Nanobody variants against a bacterial arsenate reductase

Target, bacterial arsenate reductase: MVQIFGTAKSPGTMKALRFFKERGIKPQFVDLQRRAMAPGEIARFVQKFGLSALIDTGSKSYERLAYLRLSDEALIQRLLDEPQLMVQPLLRLGATLTIGWDEAVWRNWYQHQRRVG

Starting binder, a nanobody (VHH): ELQLVESGGGLVQAGGSLTVSCAASGFIDSIYAMGWSRQAPGKERELVAAISVFNRTSYADTVKGRFTISRDNAKNTLYLQMNSLKPEDTAMYYCAAVTIFGPFDRLEDYDYWGQGTQVTVSG

The two are predicted to dock like this:
Amino acid sequence: MVQIFGTAKSPGTMKALRFFKERGIKPQFVDLQRRAMAPGEIARFVQKFGLSALIDTGSKSYERLAYLRLSDEALIQRLLDEPQLMVQPLLRLGATLTIGWDEAVWRNWYQHQRRVG
Amino acid sequence: ELQLVESGGGLVQAGGSLTVSCAASGFIDSIYAMGWSRQAPGKERELVAAISVFNRTSYADTVKGRFTISRDNAKNTLYLQMNSLKPEDTAMYYCAAVTIFGPFDRLEDYDYWGQGTQVTVSG
């Protein structure tokens, strides 16, 4: 089961949902406006990509976050409280993860599932 | 609900080594940190080691340098490797979990507990 974490306001998240729907795959959409990521959910992304990679660096909020010199835990809590600060979408299939748009990986997931069945 | 089941306890000679394990099941994604506590007869429970999902660790001074806490995320299993064991390490060892972001270095931070596994160090 592909999980997609993001917000309905994110064009990237909505495009990812469409990507899988058009290919006959129904992802589990975890709408971050309705519930925050659980500690274990976000930890997987932090461990793979590093905390700084999860932050949307194109926003003014990034500059303010860096200025504040938050501890890693405080920064993680801020991302959980304000998911618009994160790079979206965040996807998981088993042990594999992506952040942002990664069509090459998603095509590999689709092709692999078709072969395995 | 989150369930924690310990295993691996037993009898070991002083100076020896033992690894105890804790299998987590249920709402495992809710876990922020896990830890090991111990209680010897007639003594208060003591938090001996803890590790967060971000790999921050905490150890009691009485075990520092001898015990190592670790997690296997693929198996959802917490380990405590105990080396250079002493008779005073004899206790019931309990696995515990914190599901709320915040401190995890005190017993009162822990929401979920296992039933324990006995470690007995002789000699």

The site was largely helical, spanning the target stretches around Pro39 to Gln47 and Glu73 to Leu80. All structures and binding effects described here were computed, not measured in a laboratory. Residues are numbered sequentially along each chain, without an antibody scheme.

In the starting binder's CDR1, Asp29 formed a backbone hydrogen bond with target Gly40 and a salt bridge with target Arg44, while Tyr32 rested on target Pro39 and hydrogen-bonded to Glu73. In CDR2, Val53 and Phe54 covered nonpolar surface around target Ala43, and Arg56 paired with target Glu73. Phe101 of CDR3 lay against target Pro39, Ile76 and Leu80, and framework Asn73 hydrogen-bonded to target Gln47. Each candidate was made by mutating the best binder so far, the incumbent, and was compared with it.

1. S52T added a methyl group to a CDR2 serine that had no stable target contact. In terms of predicted binding, it was an improvement over the starting design, and it became the incumbent. Thr52 only grazed target Glu73, but binder Phe101 shifted from target Pro39 toward Glu73 and Gln77, and binder Asp29 moved away from the like-charged target Glu41. The branched side chain may have acted indirectly, by adjusting how the loops sat.

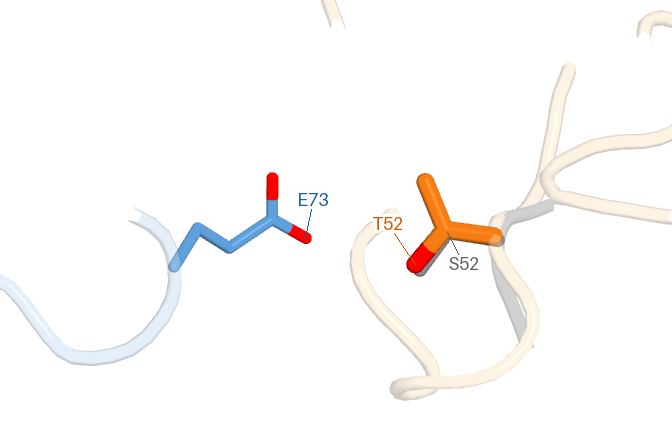
S52T beside target Glu73, with the old side chain in gray, the new one in orange and the target in blue. In every panel, a dashed line is a polar contact in that particular model; the text follows the consensus of the predictions, so the two can differ.

2. I31S and F54I replaced a CDR1 isoleucine that brushed target Pro39 and Gly40 and a CDR2 phenylalanine that lay against target Ala43, Val46 and Ile76. As a result of the pair, much predicted affinity was lost, and the incumbent stayed. The candidate could not be placed reliably on the target. Removing the ring from a nonpolar patch was a plausible cause, although neither mutation was tested alone.

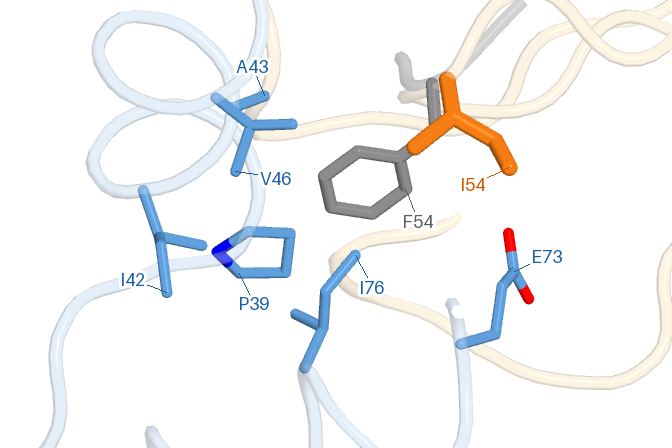
F54I, laid onto the earlier design's pose, with target Pro39, Ile42, Ala43, Val46, Glu73 and Ile76.

3. V53L enlarged a CDR2 valine that touched target Ala43, and D111A removed a CDR3 charge with no lasting target contact. With the incumbent as the baseline, the pair raised predicted affinity, and both were carried forward. Leu53 rested on target Pro39 and made a backbone hydrogen bond to Gln47, while Ala111 stayed out of contact. Binder Phe27 gained target Ala38, but binder Asp29 lost a salt bridge to target Arg92 and again approached Glu41. Either the new packing or the reduced negative charge could have contributed.

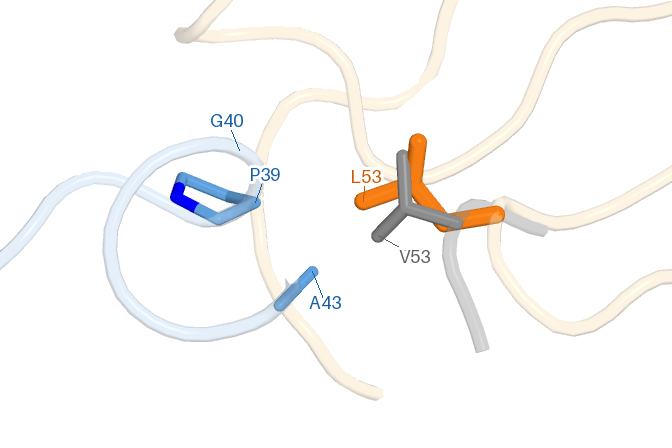
V53L with target Pro39, Gly40 and Ala43.

4. D29E lengthened the CDR1 aspartate, which bonded to target Gly40 and Arg44 but sat close to Glu41. The variant's modelled grip on the target was tighter than before, and it became the incumbent. Glu29 kept the backbone hydrogen bond and the salt bridge, and the close approach of like charges disappeared. The extra methylene probably let the carboxylate reach the arginine while avoiding the neighbouring acid.

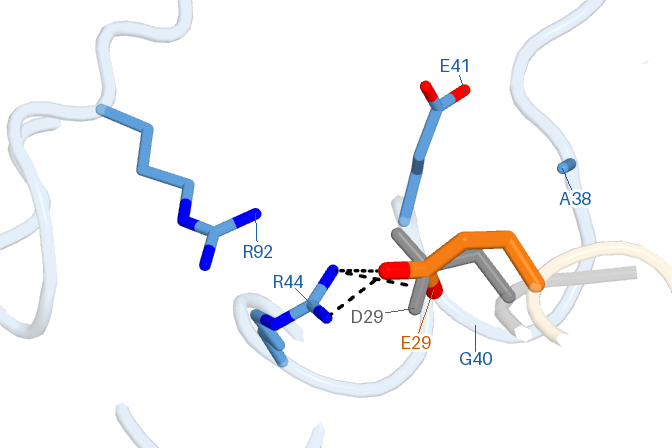
D29E with target Ala38, Gly40, Glu41, Arg44 and Arg92.

5. Here F101M was examined, replacing a CDR3 residue that contacted target Pro39, Ile42, Glu73, Ile76 and Leu80 and made a backbone hydrogen bond to Gln77. Predicted binding was greatly diminished, and the incumbent was retained. Met101 kept target Pro39, Glu73 and Ile76 but lost Ile42, Leu80 and the hydrogen bond. In this background, the slimmer, more flexible chain apparently filled the patch less well.

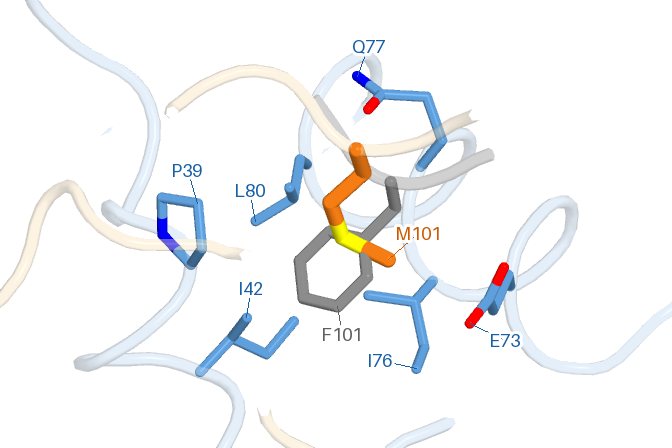
F101M with target Pro39, Ile42, Glu73, Ile76, Gln77 and Leu80.

6. T52S restored serine in place of a CDR2 threonine that had no persistent target contact. When it came to this reversion, predicted binding got worse, so Thr52 was kept. Ser52 also stayed clear of the target, and binder Phe101 lost its contact with target Glu73. This mirrored candidate 1 and supported an indirect role for the methyl group.

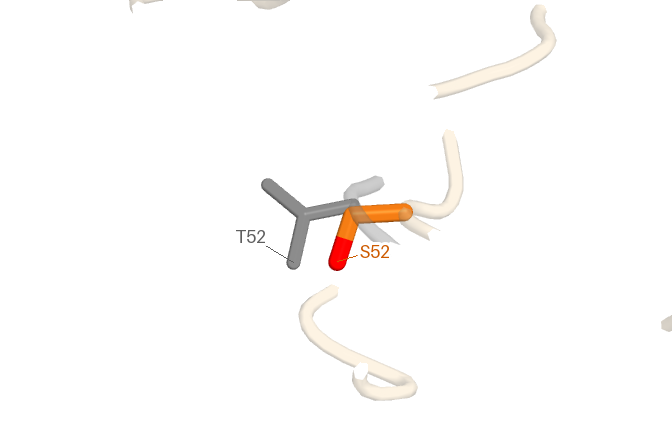
T52S, with no target residue near enough to be drawn.

7. L53V shortened the CDR2 leucine that rested on target Pro39. In terms of predicted binding, it was a step backward from the incumbent and was not kept. Val53 touched target Ala43 instead, and contacts were lost between binder Phe27 and target Ala38, binder Phe54 and target Gln47, and binder Phe101 and target Ile42. Because Ala111 was still present, the result suggested that leucine had contributed in candidate 3, perhaps by helping to seat these rings.

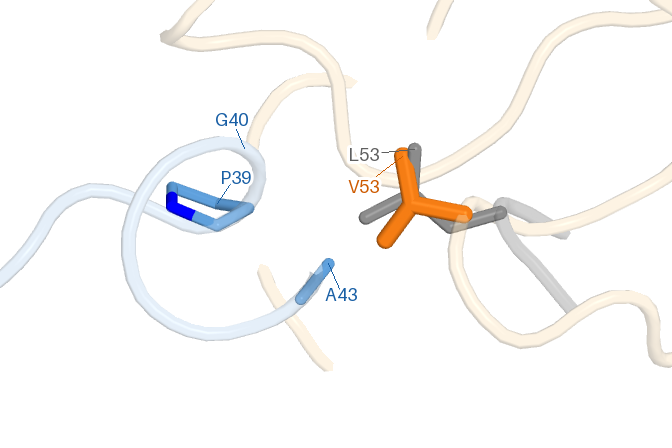
L53V with target Pro39, Gly40 and Ala43.

8. E29H replaced the CDR1 glutamate that bonded to the backbone of target Gly40 and paired with Arg44. As a result, predicted affinity was lost by a wide margin, and Glu29 stayed. No dependable bound structure emerged. Histidine is bulkier and carries no negative charge, so it presumably could not replace the salt bridge.

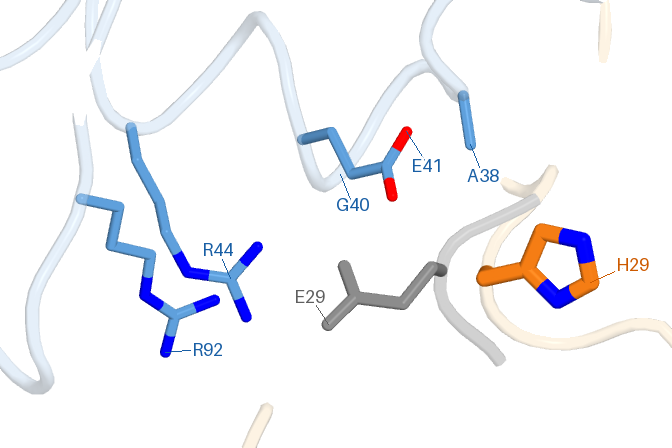
E29H with target Ala38, Gly40, Glu41, Arg44 and Arg92.

9. L53Y put an aromatic ring where the binder's leucine met target Pro39. Against the incumbent baseline, it sharply lowered computed affinity and was set aside. The binding arrangement was too uncertain to assign contacts. Tyrosine may have been too large for a space that accommodated valine and leucine.

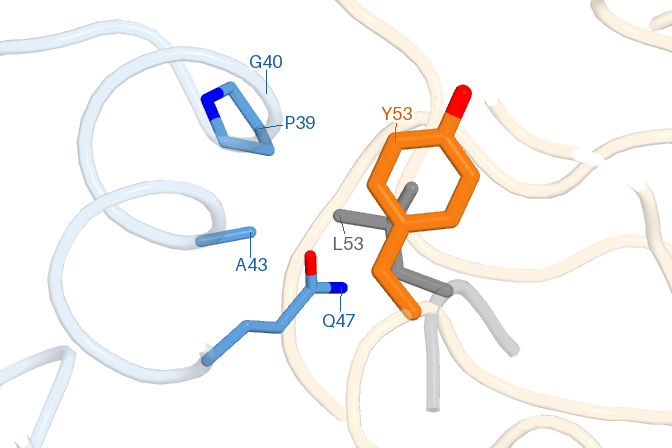
L53Y with target Pro39, Gly40, Ala43 and Gln47.

10. F101W enlarged the CDR3 ring lying on target Pro39, Ile42, Glu73, Ile76 and Leu80. The variant's predicted grip was far looser than before, and the incumbent stood. Trp101 kept the nonpolar partners but lost target Glu73 and the hydrogen bond to Gln77, while binder Phe54 came off target Ile76. The indole may have crowded a patch that the two binder residues shared.

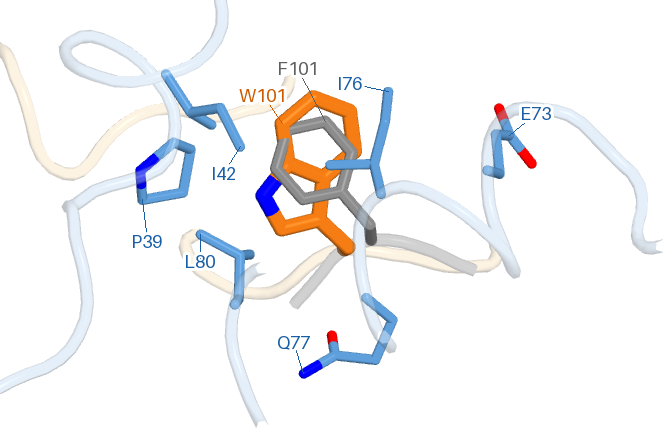
F101W with target Pro39, Ile42, Glu73, Ile76, Gln77 and Leu80.

11. Here Y32I and F101D were examined together. Binder Tyr32 had touched target Pro39 and hydrogen-bonded to Glu73, and binder Phe101 had covered the patch around target Ile76. Predicted binding was severely diminished, and neither was kept. No reliable complex was obtained. Losing the hydroxyl and placing a carboxylate against nonpolar surface near target Glu73 were both likely costs, but they could not be separated.

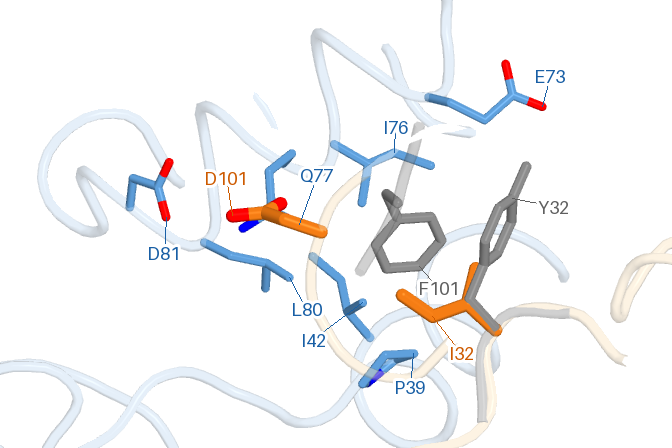
F101D and Y32I, laid onto the earlier design's pose, with target residues including Pro39, Glu73, Ile76, Leu80 and Asp81.

12. T99L replaced a CDR3 threonine that only skimmed target Pro39. With this mutation, computed binding got much worse, and Thr99 was retained. Leu99 made the same marginal contact, and binder Phe27 lost target Ala38. These small changes did not explain so large an effect.

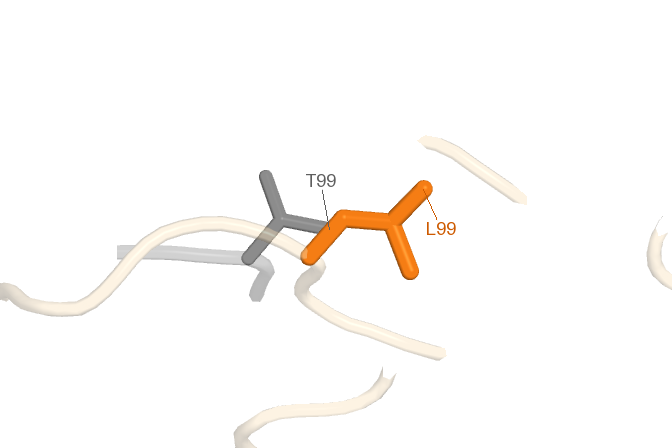
T99L, with no target residue close enough to be shown.

13. Y32M and T99M replaced the CDR1 tyrosine that engaged target Pro39 and Glu73 and the CDR3 threonine at the edge of target Pro39. In terms of predicted binding, the pair was a long step backward, and the incumbent remained. The candidate's position on the target was unresolved. Methionine could not reproduce the tyrosine's hydrogen bond, but candidate 12 suggested that changing Thr99 could also have been responsible.

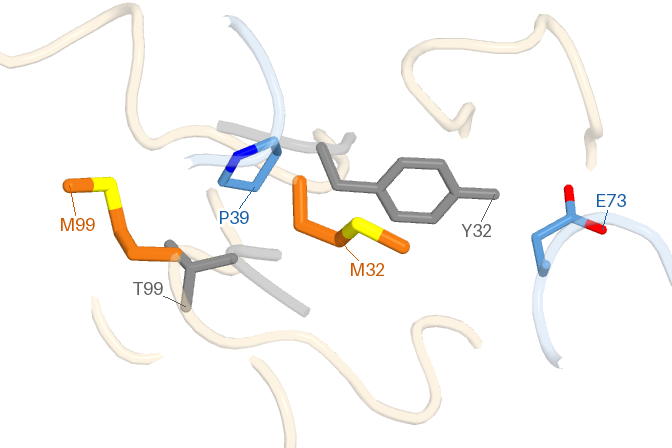
Y32M and T99M with target Pro39 and Glu73.

14. I100G removed a CDR3 side chain that leaned on target Gln77. As a result, predicted affinity was lost, and Ile100 was kept. Gly100 only brushed target Pro39, and binder Phe27, Phe54 and Phe101 lost their respective contacts with target Ala38, Gln47 and Glu73. Besides giving up direct packing, glycine may have made the loop more flexible.

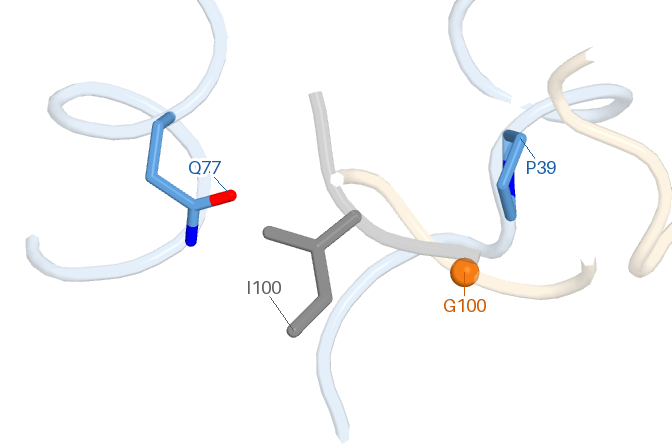
I100G with target Pro39 and Gln77.

15. F27D and I100L replaced the CDR1 ring on target Ala38 and the CDR3 isoleucine on target Gln77. With the incumbent as the baseline, they lowered expected affinity and were dropped. Neither new residue held a stable target contact, and binder Phe54 lost target Gln47. Lost packing at either position could have accounted for the decline.

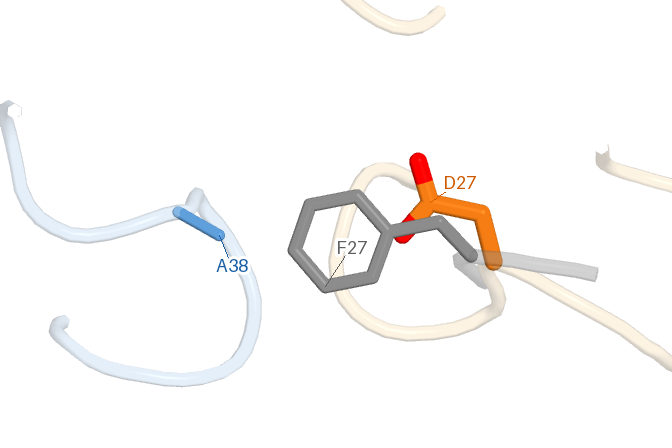
F27D with target Ala38.

16. F27M and F101L exchanged the binder's rings on target Ala38 and on the patch around target Ile76 for nonaromatic chains. The variant's modelled grip was much looser than before, and the incumbent held. Met27 made no lasting contact. Leu101 touched target Pro39, Ile76, Gln77 and Leu80 but lost Ile42, Glu73 and the backbone hydrogen bond. The resemblance to candidate 5 suggested poorer filling of the patch, although neither mutation was isolated.

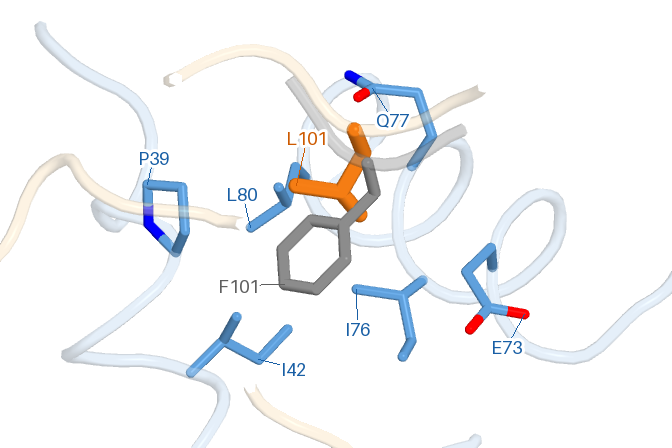
F101L with target Pro39, Ile42, Glu73, Ile76, Gln77 and Leu80.

17. Here L53V and F101M were examined together. Binder Leu53 and Phe101 had both rested on target Pro39, with the ring also reaching target Ile42, Glu73, Ile76 and Leu80. Predicted binding was enhanced, although each mutation alone had reduced it, and the candidate became the incumbent. Val53 touched both target Pro39 and Ala43, and Met101 touched target Pro39 and Ile76. Binder Glu29 gained a salt bridge to target Arg92, and binder Phe54 and Arg56 settled against target Glu73, while packing on target Ala38 and Gln47 was lost. Shrinking both side chains at once may have let the nanobody reseat in a way that neither change allowed alone.

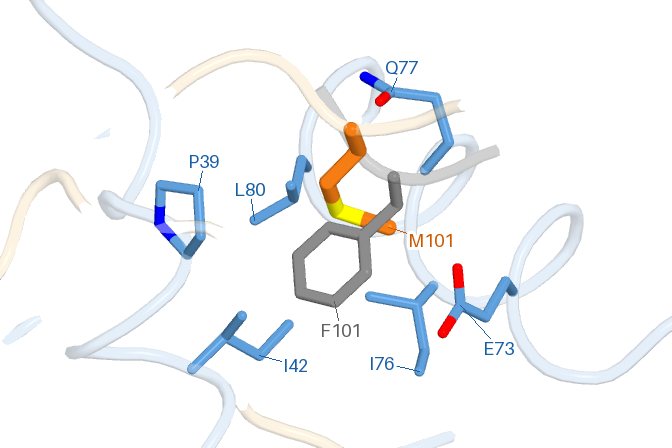
F101M with target Pro39, Ile42, Glu73, Ile76, Gln77 and Leu80.

Candidate 17 was the best design overall: ELQLVESGGGLVQAGGSLTVSCAASGFIESIYAMGWSRQAPGKERELVAAITVFNRTSYADTVKGRFTISRDNAKNTLYLQMNSLKPEDTAMYYCAAVTIMGPFDRLEDYAYWGQGTQVTVSG

It differed from the start by D29E, S52T, F101M and D111A, with position 53 back at valine. It was predicted to bind far better than the starting design, and its interface was modelled with moderate confidence.

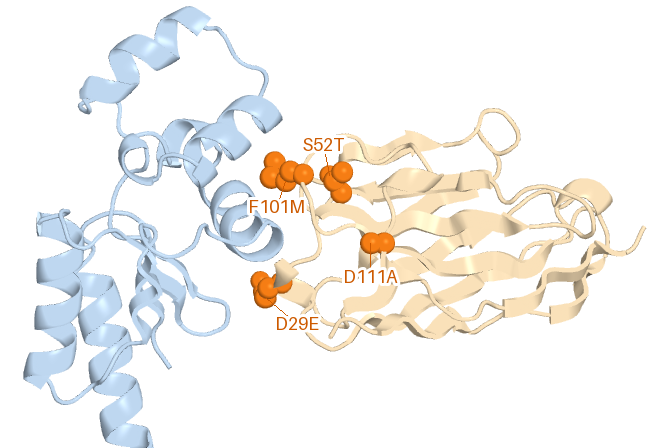
The final complex, with the target in pale blue, the binder in pale orange and the side chains that differ from the start as orange spheres.

Overall, the predictions favored a binder that covered the nonpolar surface of target Pro39, Ala43, Val46 and Ile76 and matched the charges on either side. Glutamate was preferred at binder position 29, where it reached target Arg44 and Arg92 and kept a backbone bond to Gly40. Binder Tyr32 and Arg56 supplied a hydrogen bond and a salt bridge to target Glu73, and binder Phe54 supplied aromatic packing, although none of these was mutated alone. Binder positions 53 and 101 needed hydrophobic side chains chosen as a pair: valine with methionine did best, leucine with phenylalanine came next, and the mixed pairings were poorer.

The predictions also favored threonine at binder positions 52 and 99 and isoleucine at 100, despite their limited target contact. They disfavored histidine at 29, tyrosine at 53, leucine at 99, glycine at 100 and tryptophan at 101, as well as every tested combination that removed the ring at 27, 32 or 54.